The target is a hemerythrin-like domain-containing protein from Moraxella: MKRHPTLQPLSRQHHLGLVIANKGKSATDDDKLIHHQALVEYLTVAIPTHFEIERTRLADVILTKLSDDKAVKLAKQMLDEHEYIESLLVNTDPSVDDVKELANALYDHIRFEERELFPIAETVLSDDELFAIYEASDENVK

The starting design is a 66-residue minibinder: SESEELLKQIEYLKISYKDDDFDIENLIDFLEFVIEQEAKKGSPYLPAFKKIEDELKEILEKKKKQ

Backbone model:
Amino acid sequence: MKRHPTLQPLSRQHHLGLVIANKGKSATDDDKLIHHQALVEYLTVAIPTHFEIERTRLADVILTKLSDDKAVKLAKQMLDEHEYIESLLVNTDPSVDDVKELANALYDHIRFEERELFPIAETVLSDDELFAIYEASDENVK
Amino acid sequence: SESEELLKQIEYLKISYKDDDFDIENLIDFLEFVIEQEAKKGSPYLPAFKKIEDELKEILEKKKKQ
Repeated sequence: MKRHPTLQPLSRQHHLGLVIANKGKSATDDDKLIHHQALVEYLTVAIPTHFEIERTRLADVILTKLSDDKAVKLAKQMLDEHEYIESLLVNTDPSVDDVKELANALYDHIRFEERELFPIAETVLSDDELFAIYEASDENVK
Repeated sequence: SESEELLKQIEYLKISYKDDDFDIENLIDFLEFVIEQEAKKGSPYLPAFKKIEDELKEILEKKKKQ
């Protein structure tokens, strides 16, 4: 099954995130700050609007429709995972375990979106709603 | 280099994804985007990315024949 073309820009950002998260899962005392910086920079500089696009054009739209119980549950999970990741980002003096926690949280979140949320979103969102996601996506991943 | 590191991580994802057709198809789509970017910059790593794409397509073809 192919990813819907309108979600491909977000998926491209996800795969970049998987690369960075996978490296951070193997952090050690010697390189923890390098990995932490990469994770923070990915989330705050490389993809600065990704979570906002997903919240306003995917999750809030699904929640407004209220027509599919599974889609609503997954949209709420996405929002909870965004809050969790954002709460981990406030830590400016991370231990190795803190870096690994952020890396694993990001990795698992991306896998959740790719395997569970996006497939359902492609079926419950209209073509116009999907295009709105594409339109808002960063030009450099189109 | 960034390209060499990306190549290593895509190899890891290929190994992690090989049992799931959806993951394989998504990785192929991402890899085609990467190949386009590598070609634009004249990357010496372009043949290596293309080799991984061919391997993923073979894995997917074998799974479709079961």

The site is a largely helical face of the target, where greasy Leu16, Leu18 and Val19 lie among basic residues such as Arg12, Lys23, Arg111 and Arg115. The binder covers it with two helices and their connecting loop. Every structure here is modelled, and every statement about binding is a prediction drawn from the modelled interface, not a measurement.

What happens when the binder takes Tyr17→Arg, Phe22→Tyr and Asp29→Tyr?

Result: Predicted binding is reduced, and the model cannot place the binder reliably. Tyr17, in the first helix, had hydrogen-bonded to target Arg111, which an arginine might repel. In the second helix, Phe22 had rested on target Met1, Arg3 and Pro119, while Asp29 only grazed target Gln8.

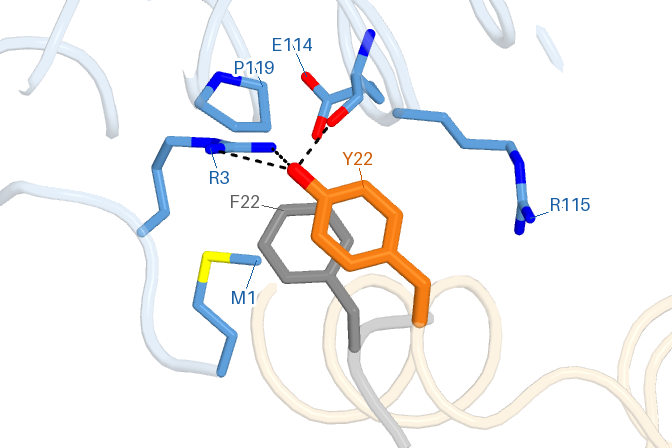
Phe22→Tyr near target Met1, Arg3 and Pro119, with the old side chain gray, the new one orange and target residues blue. Here and below, any dashes link polar atoms that lie close in one sampled model; the text counts only contacts that most of the models share.

How do Leu31→Val and Phe33→Tyr, both in the second helix, compare with the start?

Result: Predicted affinity increases, making this the best design so far. Tyr33 keeps the ring's packing on target Arg12 and Val141 and adds a hydrogen bond to the backbone of target Asn140. That hydroxyl is the likelier cause, since position 31 makes no lasting target contact, but the mutations are not separated.

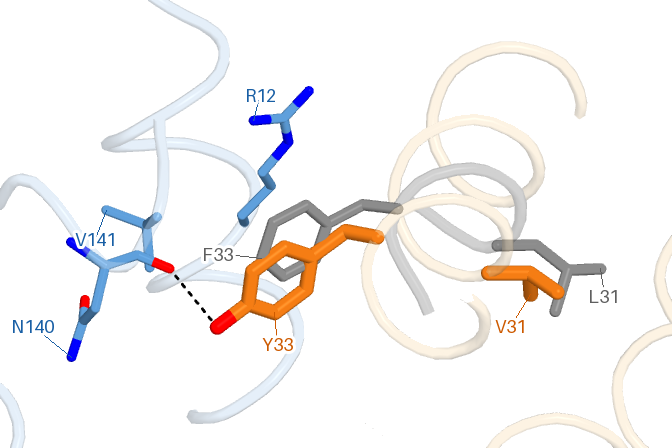
Phe33→Tyr and Leu31→Val, with target Arg12, Asn140 and Val141.

From there, what do Glu5→Thr and Asp29→Glu do?

Result: The variant scores below the best design so far. Thr5 loses the first helix's contact with target Lys23. Asp29 had been forming a salt bridge with target Arg12, whereas the longer Glu29 lies against target Lys2, so keeping the charge does not keep the pairing.

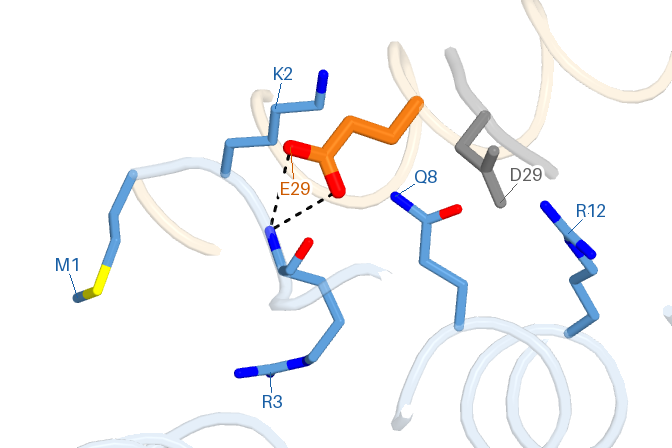
Asp29→Glu, with target Lys2, Gln8 and Arg12.

What about Glu5→Ile, Leu6→His and Asp29→Asn?

Result: Predicted affinity falls sharply, with no dependable pose. Polar histidine may suit target Val19 less than Leu6 did, and neutral Asn29 cannot form a salt bridge with target Arg12.

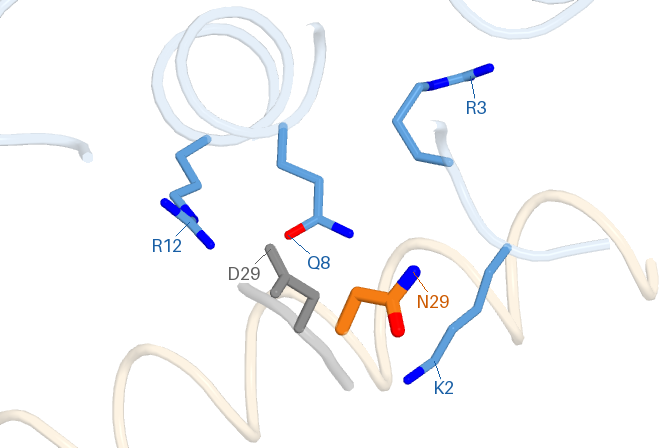
Asp29→Asn, with target Gln8 and Arg12.

How does the binder fare with Tyr17→Ala and Phe30→Tyr?

Result: By the model, it is much less likely to bind, and its placement is uncertain. Alanine removes the ring that met target Arg111. Tyr30 brings a hydroxyl, perhaps unwelcome, to where Phe30 in the second helix sat against target His15 and Leu16.

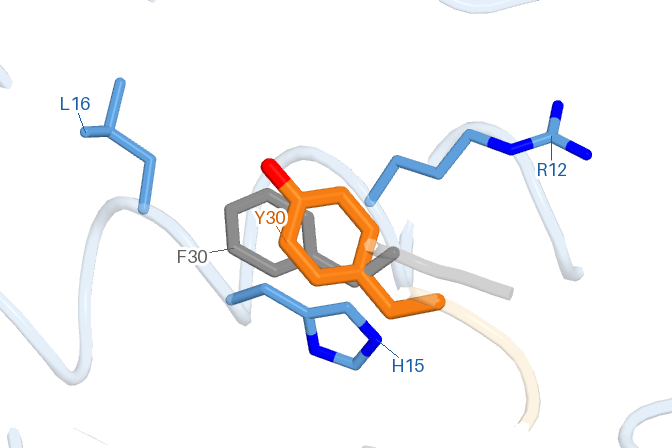
Phe30→Tyr, with target Arg12, His15 and Leu16.

What follows from Leu13→Phe, Phe22→Leu and Asn26→Leu?

Result: These mutations are expected to reduce affinity. Phe13 reaches target Leu18 and Val19, but Leu22 barely meets the surface. Leu26 lies against target Arg3 and Glu114 without Asn26's hydrogen bond to the latter. The new hydrophobic contact apparently does not repay the losses.

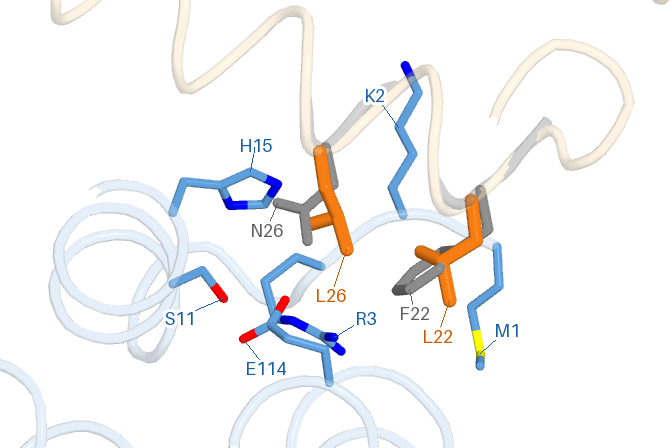
Asn26→Leu and Phe22→Leu, with target Met1, Arg3 and Glu114.

Where do Glu5→Gln, Tyr17→Ala and Asp29→Gln lead?

Result: Predicted binding is greatly reduced, and no convincing pose emerges. The binder gives up both the ring beside target Arg111 and the charge paired with target Arg12, and either loss could matter.

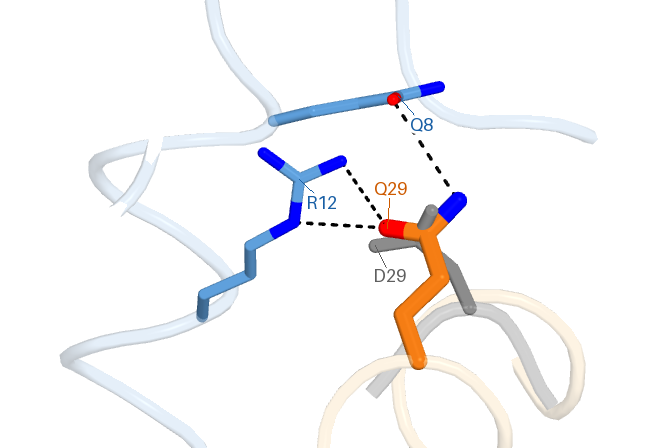
Asp29→Gln, with target Gln8 and Arg12.

What is the effect of Leu6→Lys and, in the loop, Asp20→Gln?

Result: The pair scores far below the best design so far. Lys6 lets go of target Val19. Gln20 hydrogen-bonds to target Arg111 and Arg115, but this may be a poor substitute for Asp20's salt bridge to Arg115.

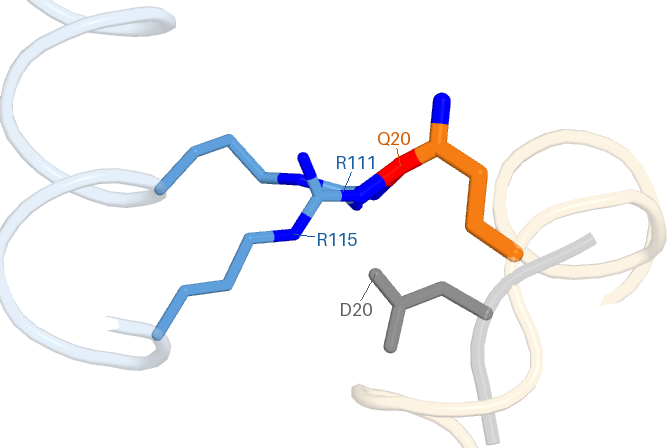
Asp20→Gln beside target Arg111 and Arg115, with the old binder laid onto the new pose.

What if the mutations are Gln9→Asp, Asp23→Gly and Asn26→Asp?

Result: Predicted affinity drops steeply, and the pose is unreliable. Gly23 forfeits salt bridges to target Arg111 and Arg115 and may loosen the second helix. Asp26 puts a negative charge where asparagine bonded to target Glu114, and Asp9 puts one beside greasy target Val19.

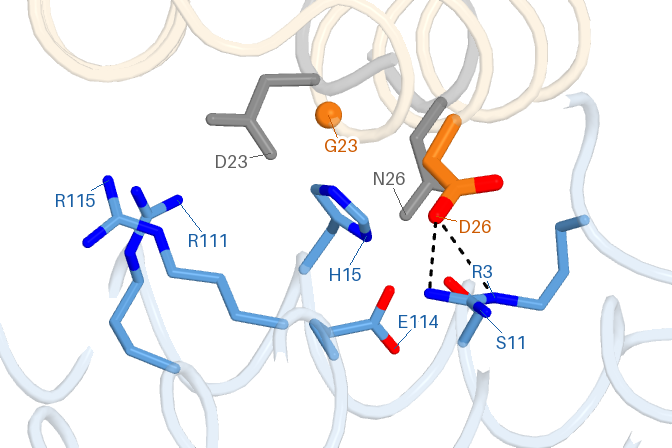
Asn26→Asp and Asp23→Gly, with target Arg111, Glu114 and Arg115.

How do Ile24→Val, Val31→Leu and Tyr33→Phe play out?

Result: The model finds binding much less likely. Phe33 still packs but loses the bond to target Asn140, and the binder's Asn26 and Asp29 lose their bonds to target Glu114 and Arg12. This fits a useful hydroxyl at 33, though Val24 and Leu31, neither in steady contact with the target, could act indirectly.

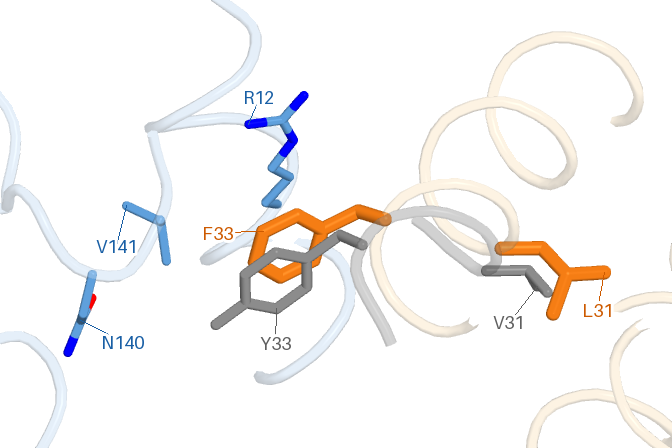
Tyr33→Phe and Val31→Leu, with target Arg12, Asn140 and Val141.

What comes of Glu5→Arg, Tyr17→Phe and Phe30→Tyr?

Result: A large loss of affinity is predicted, without a trustworthy pose. Phe17 cannot supply the hydroxyl that bonded to target Arg111, Arg5 may repel target Lys23, and Tyr30 again makes the contact with target Leu16 more polar.

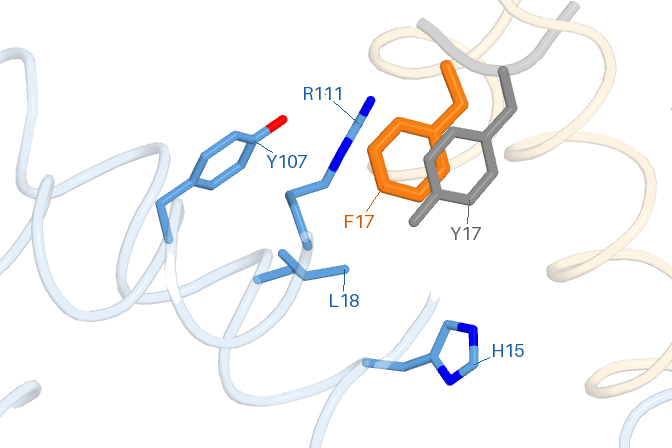
Tyr17→Phe, with target Leu18, Tyr107 and Arg111.

And Glu5→Ala, Asp23→Tyr and Glu25→Asp?

Result: Predicted binding is improved, and all three are carried forward. Position 23 trades its salt bridges with target Arg111 and Arg115 for packing on target His15 and Leu18 and a hydrogen bond to His15. Covering that patch plausibly outweighs exposed charge pairs. Asp25 shifts its backbone partner from target Lys2 to Met1, and Ala5 leaves target Lys23, which the binder's Tyr12 now meets along with target Val19. The binder's Tyr17 loses its bond to target Arg111, so that bond appears dispensable.

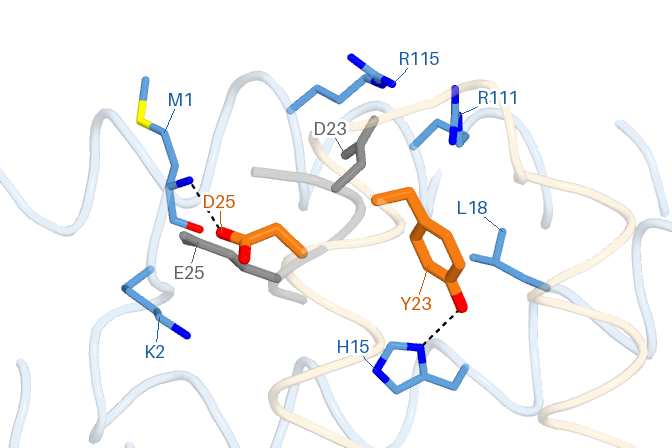
Asp23→Tyr and Glu25→Asp, with target Met1, His15, Leu18 and Arg111.

On this background, what do Asp29→Gln and Lys41→Ile bring?

Result: Predicted affinity decreases greatly. Asp29 had by now paired with target Lys2, while Gln29 only brushes target Arg3. The binder shifts, and its Tyr12 leaves target Val19, Asn22 and Lys23. Position 41 has no steady target contact either way.

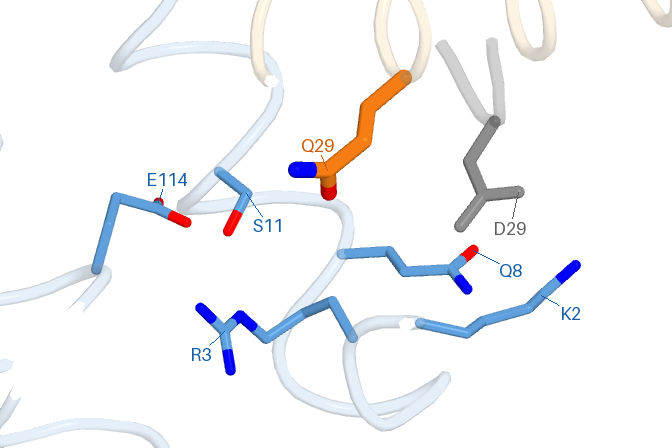
Asp29→Gln, with target Lys2, Arg3 and Gln8.

What about Gln9→Asn, Ser16→Met and Asp29→Gln?

Result: This set scores far lower, and the model settles on no firm pose. In the first helix, Gln9 had touched target Val19 and Ser16 had skimmed target Asn22. The clearest chemical loss is again the charge that paired with target Lys2.

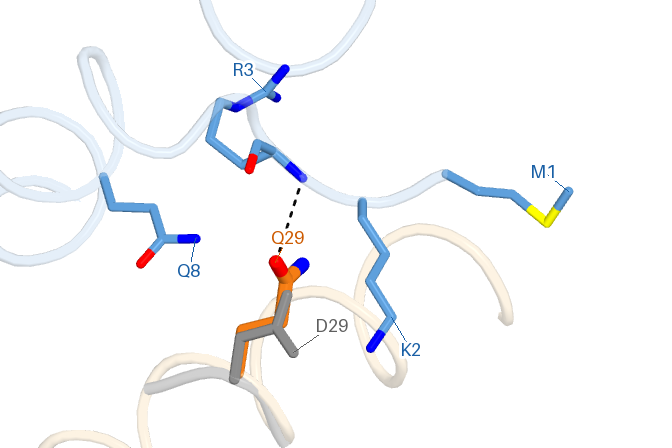
Asp29→Gln, with target Met1, Lys2 and Arg3.

How are Ser16→Tyr, Phe22→Tyr and Leu27→Trp received?

Result: They are expected to reduce affinity severely, and the placement is doubtful. Ser16 and Leu27 had scarcely touched target Asn22 and His15, respectively, so large rings may crowd the interface. Tyr22 also alters a ring that lay on target Met1, Glu114 and Arg115.

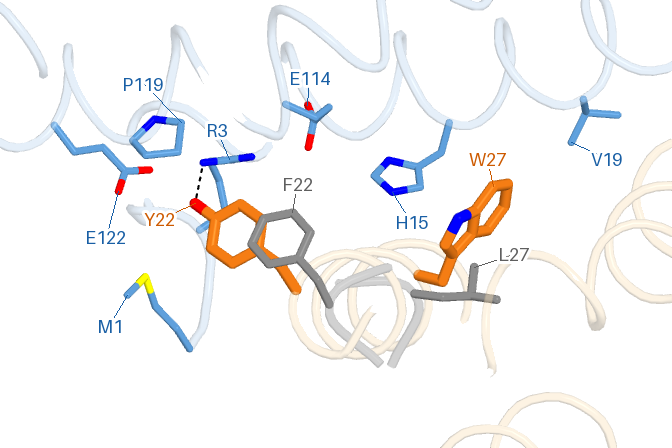
Phe22→Tyr and Leu27→Trp, with target Met1, His15 and Glu114.

What happens with Gln9→Asn, Tyr12→Val and Asp20→Gly?

Result: Predicted binding is much weaker, with no reliable pose. Valine is probably too short to span target Val19, Asn22 and Lys23 as Tyr12 did, and Gly20 removes the loop's salt bridges to target Arg111 and Arg115.

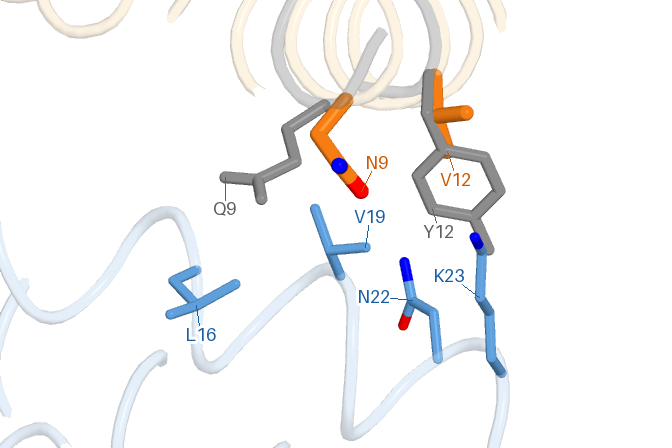
Gln9→Asn and Tyr12→Val near target Val19, Asn22 and Lys23, with the variant laid onto the earlier design's pose.

What do Gln9→Asn, Ser16→Met and Asn26→Thr do together?

Result: The variant scores above its parent and becomes the best design so far. Asn9 stays on target Val19, Met16 finds no stable partner, and Thr26 gives up the bond to target Glu114, merely grazing target His15. These contacts do not explain the gain. Asn9 and Met16 scored poorly alongside Gln29, so the difference between those rounds lies at positions 26 and 29.

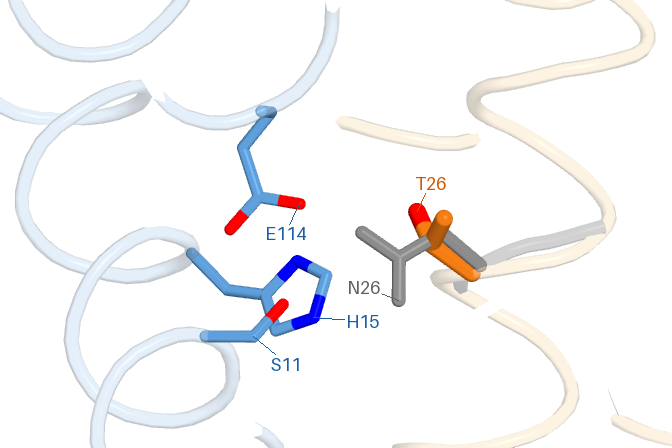
Asn26→Thr, with target Ser11, His15 and Glu114.

What is the outcome of Asp20→Gly, Asp29→Gln and Phe30→Asp?

Result: Predicted affinity decreases sharply. Asp30 gains a salt bridge to target Arg12 and a hydrogen bond to target His15, and Gln29 bonds to the backbone of target Arg3. However, the loop loses its salt bridge to target Arg111, and the binder's Tyr23 loses its bond to target His15. The new polar contacts seem not to offset these losses and that of the Phe30 ring.

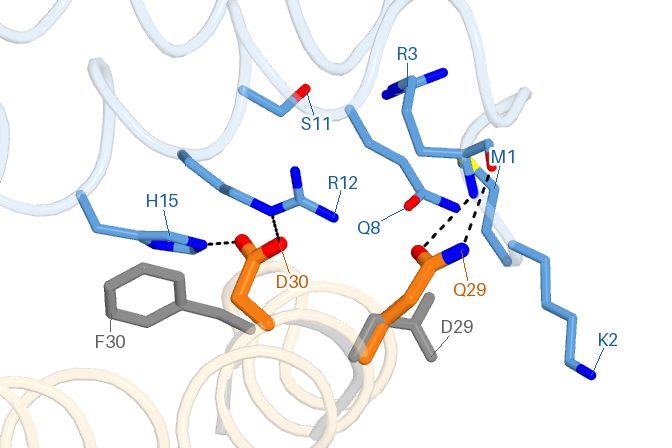
Asp29→Gln and Phe30→Asp, with target Arg3, Arg12 and His15.

How do Tyr17→Asp, Phe22→Ala and Tyr33→Gln fare?

Result: By the model, binding is far less likely, and the pose is uncertain. Tyr17 had hydrogen-bonded to target Asn22, Phe22 had covered target Glu114 and Arg115, and Tyr33 had lain on target Arg12, Val141 and Lys142. Smaller side chains probably cannot replace that much aromatic surface.

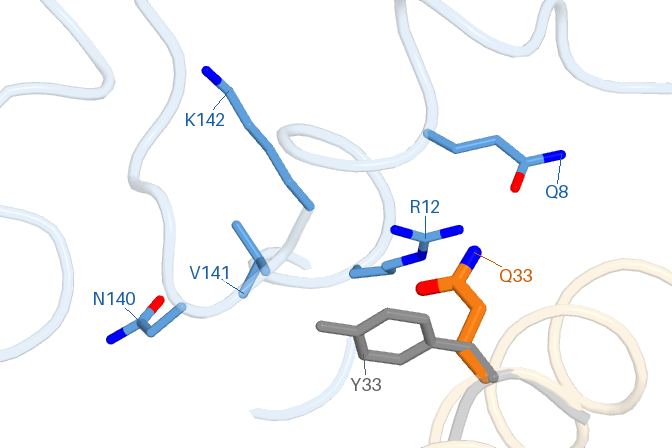
Tyr33→Gln near target Arg12, Asn140 and Val141, with the variant laid onto the earlier design's pose.

The best design overall carries Glu5→Ala, Gln9→Asn, Ser16→Met, Asp23→Tyr, Glu25→Asp, Asn26→Thr, Leu31→Val and Phe33→Tyr. It scores far above the start, with a confidently predicted interface: SESEALLKNIEYLKIMYKDDDFYIDTLIDFVEYVIEQEAKKGSPYLPAFKKIEDELKEILEKKKKQ

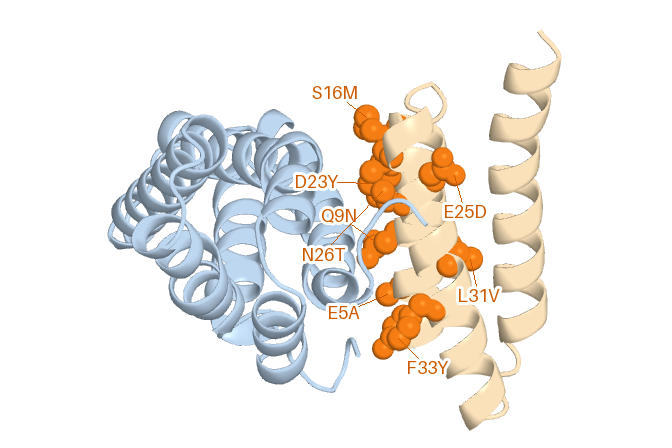
The final complex, with the target pale blue, the binder pale orange and side chains that differ from the start as orange spheres.

What, then, does this target want? The predictions favor aromatic and hydrophobic cover for its helical face: binder Tyr12 over target Val19, Asn22 and Lys23, binder Leu13 and Tyr23 on target His15 and Leu18, binder Phe22 on target Glu114 and Arg115, and binder Phe30 on target Arg12 and His15. They favor tyrosine where its hydroxyl finds a partner, with binder positions 17, 23 and 33 bonding to target Asn22, His15 and the Asn140 backbone, respectively. They also favor aspartate at binder position 20, against target Arg111, and at 29, although that residue barely reaches the target in the final model.

Variants that replace those aspartates, strip away the rings, put tyrosine at 22 or 30, or make binder Leu6 polar all score lower. Because the mutations always come in groups, these are patterns to avoid in the predictions rather than isolated effects.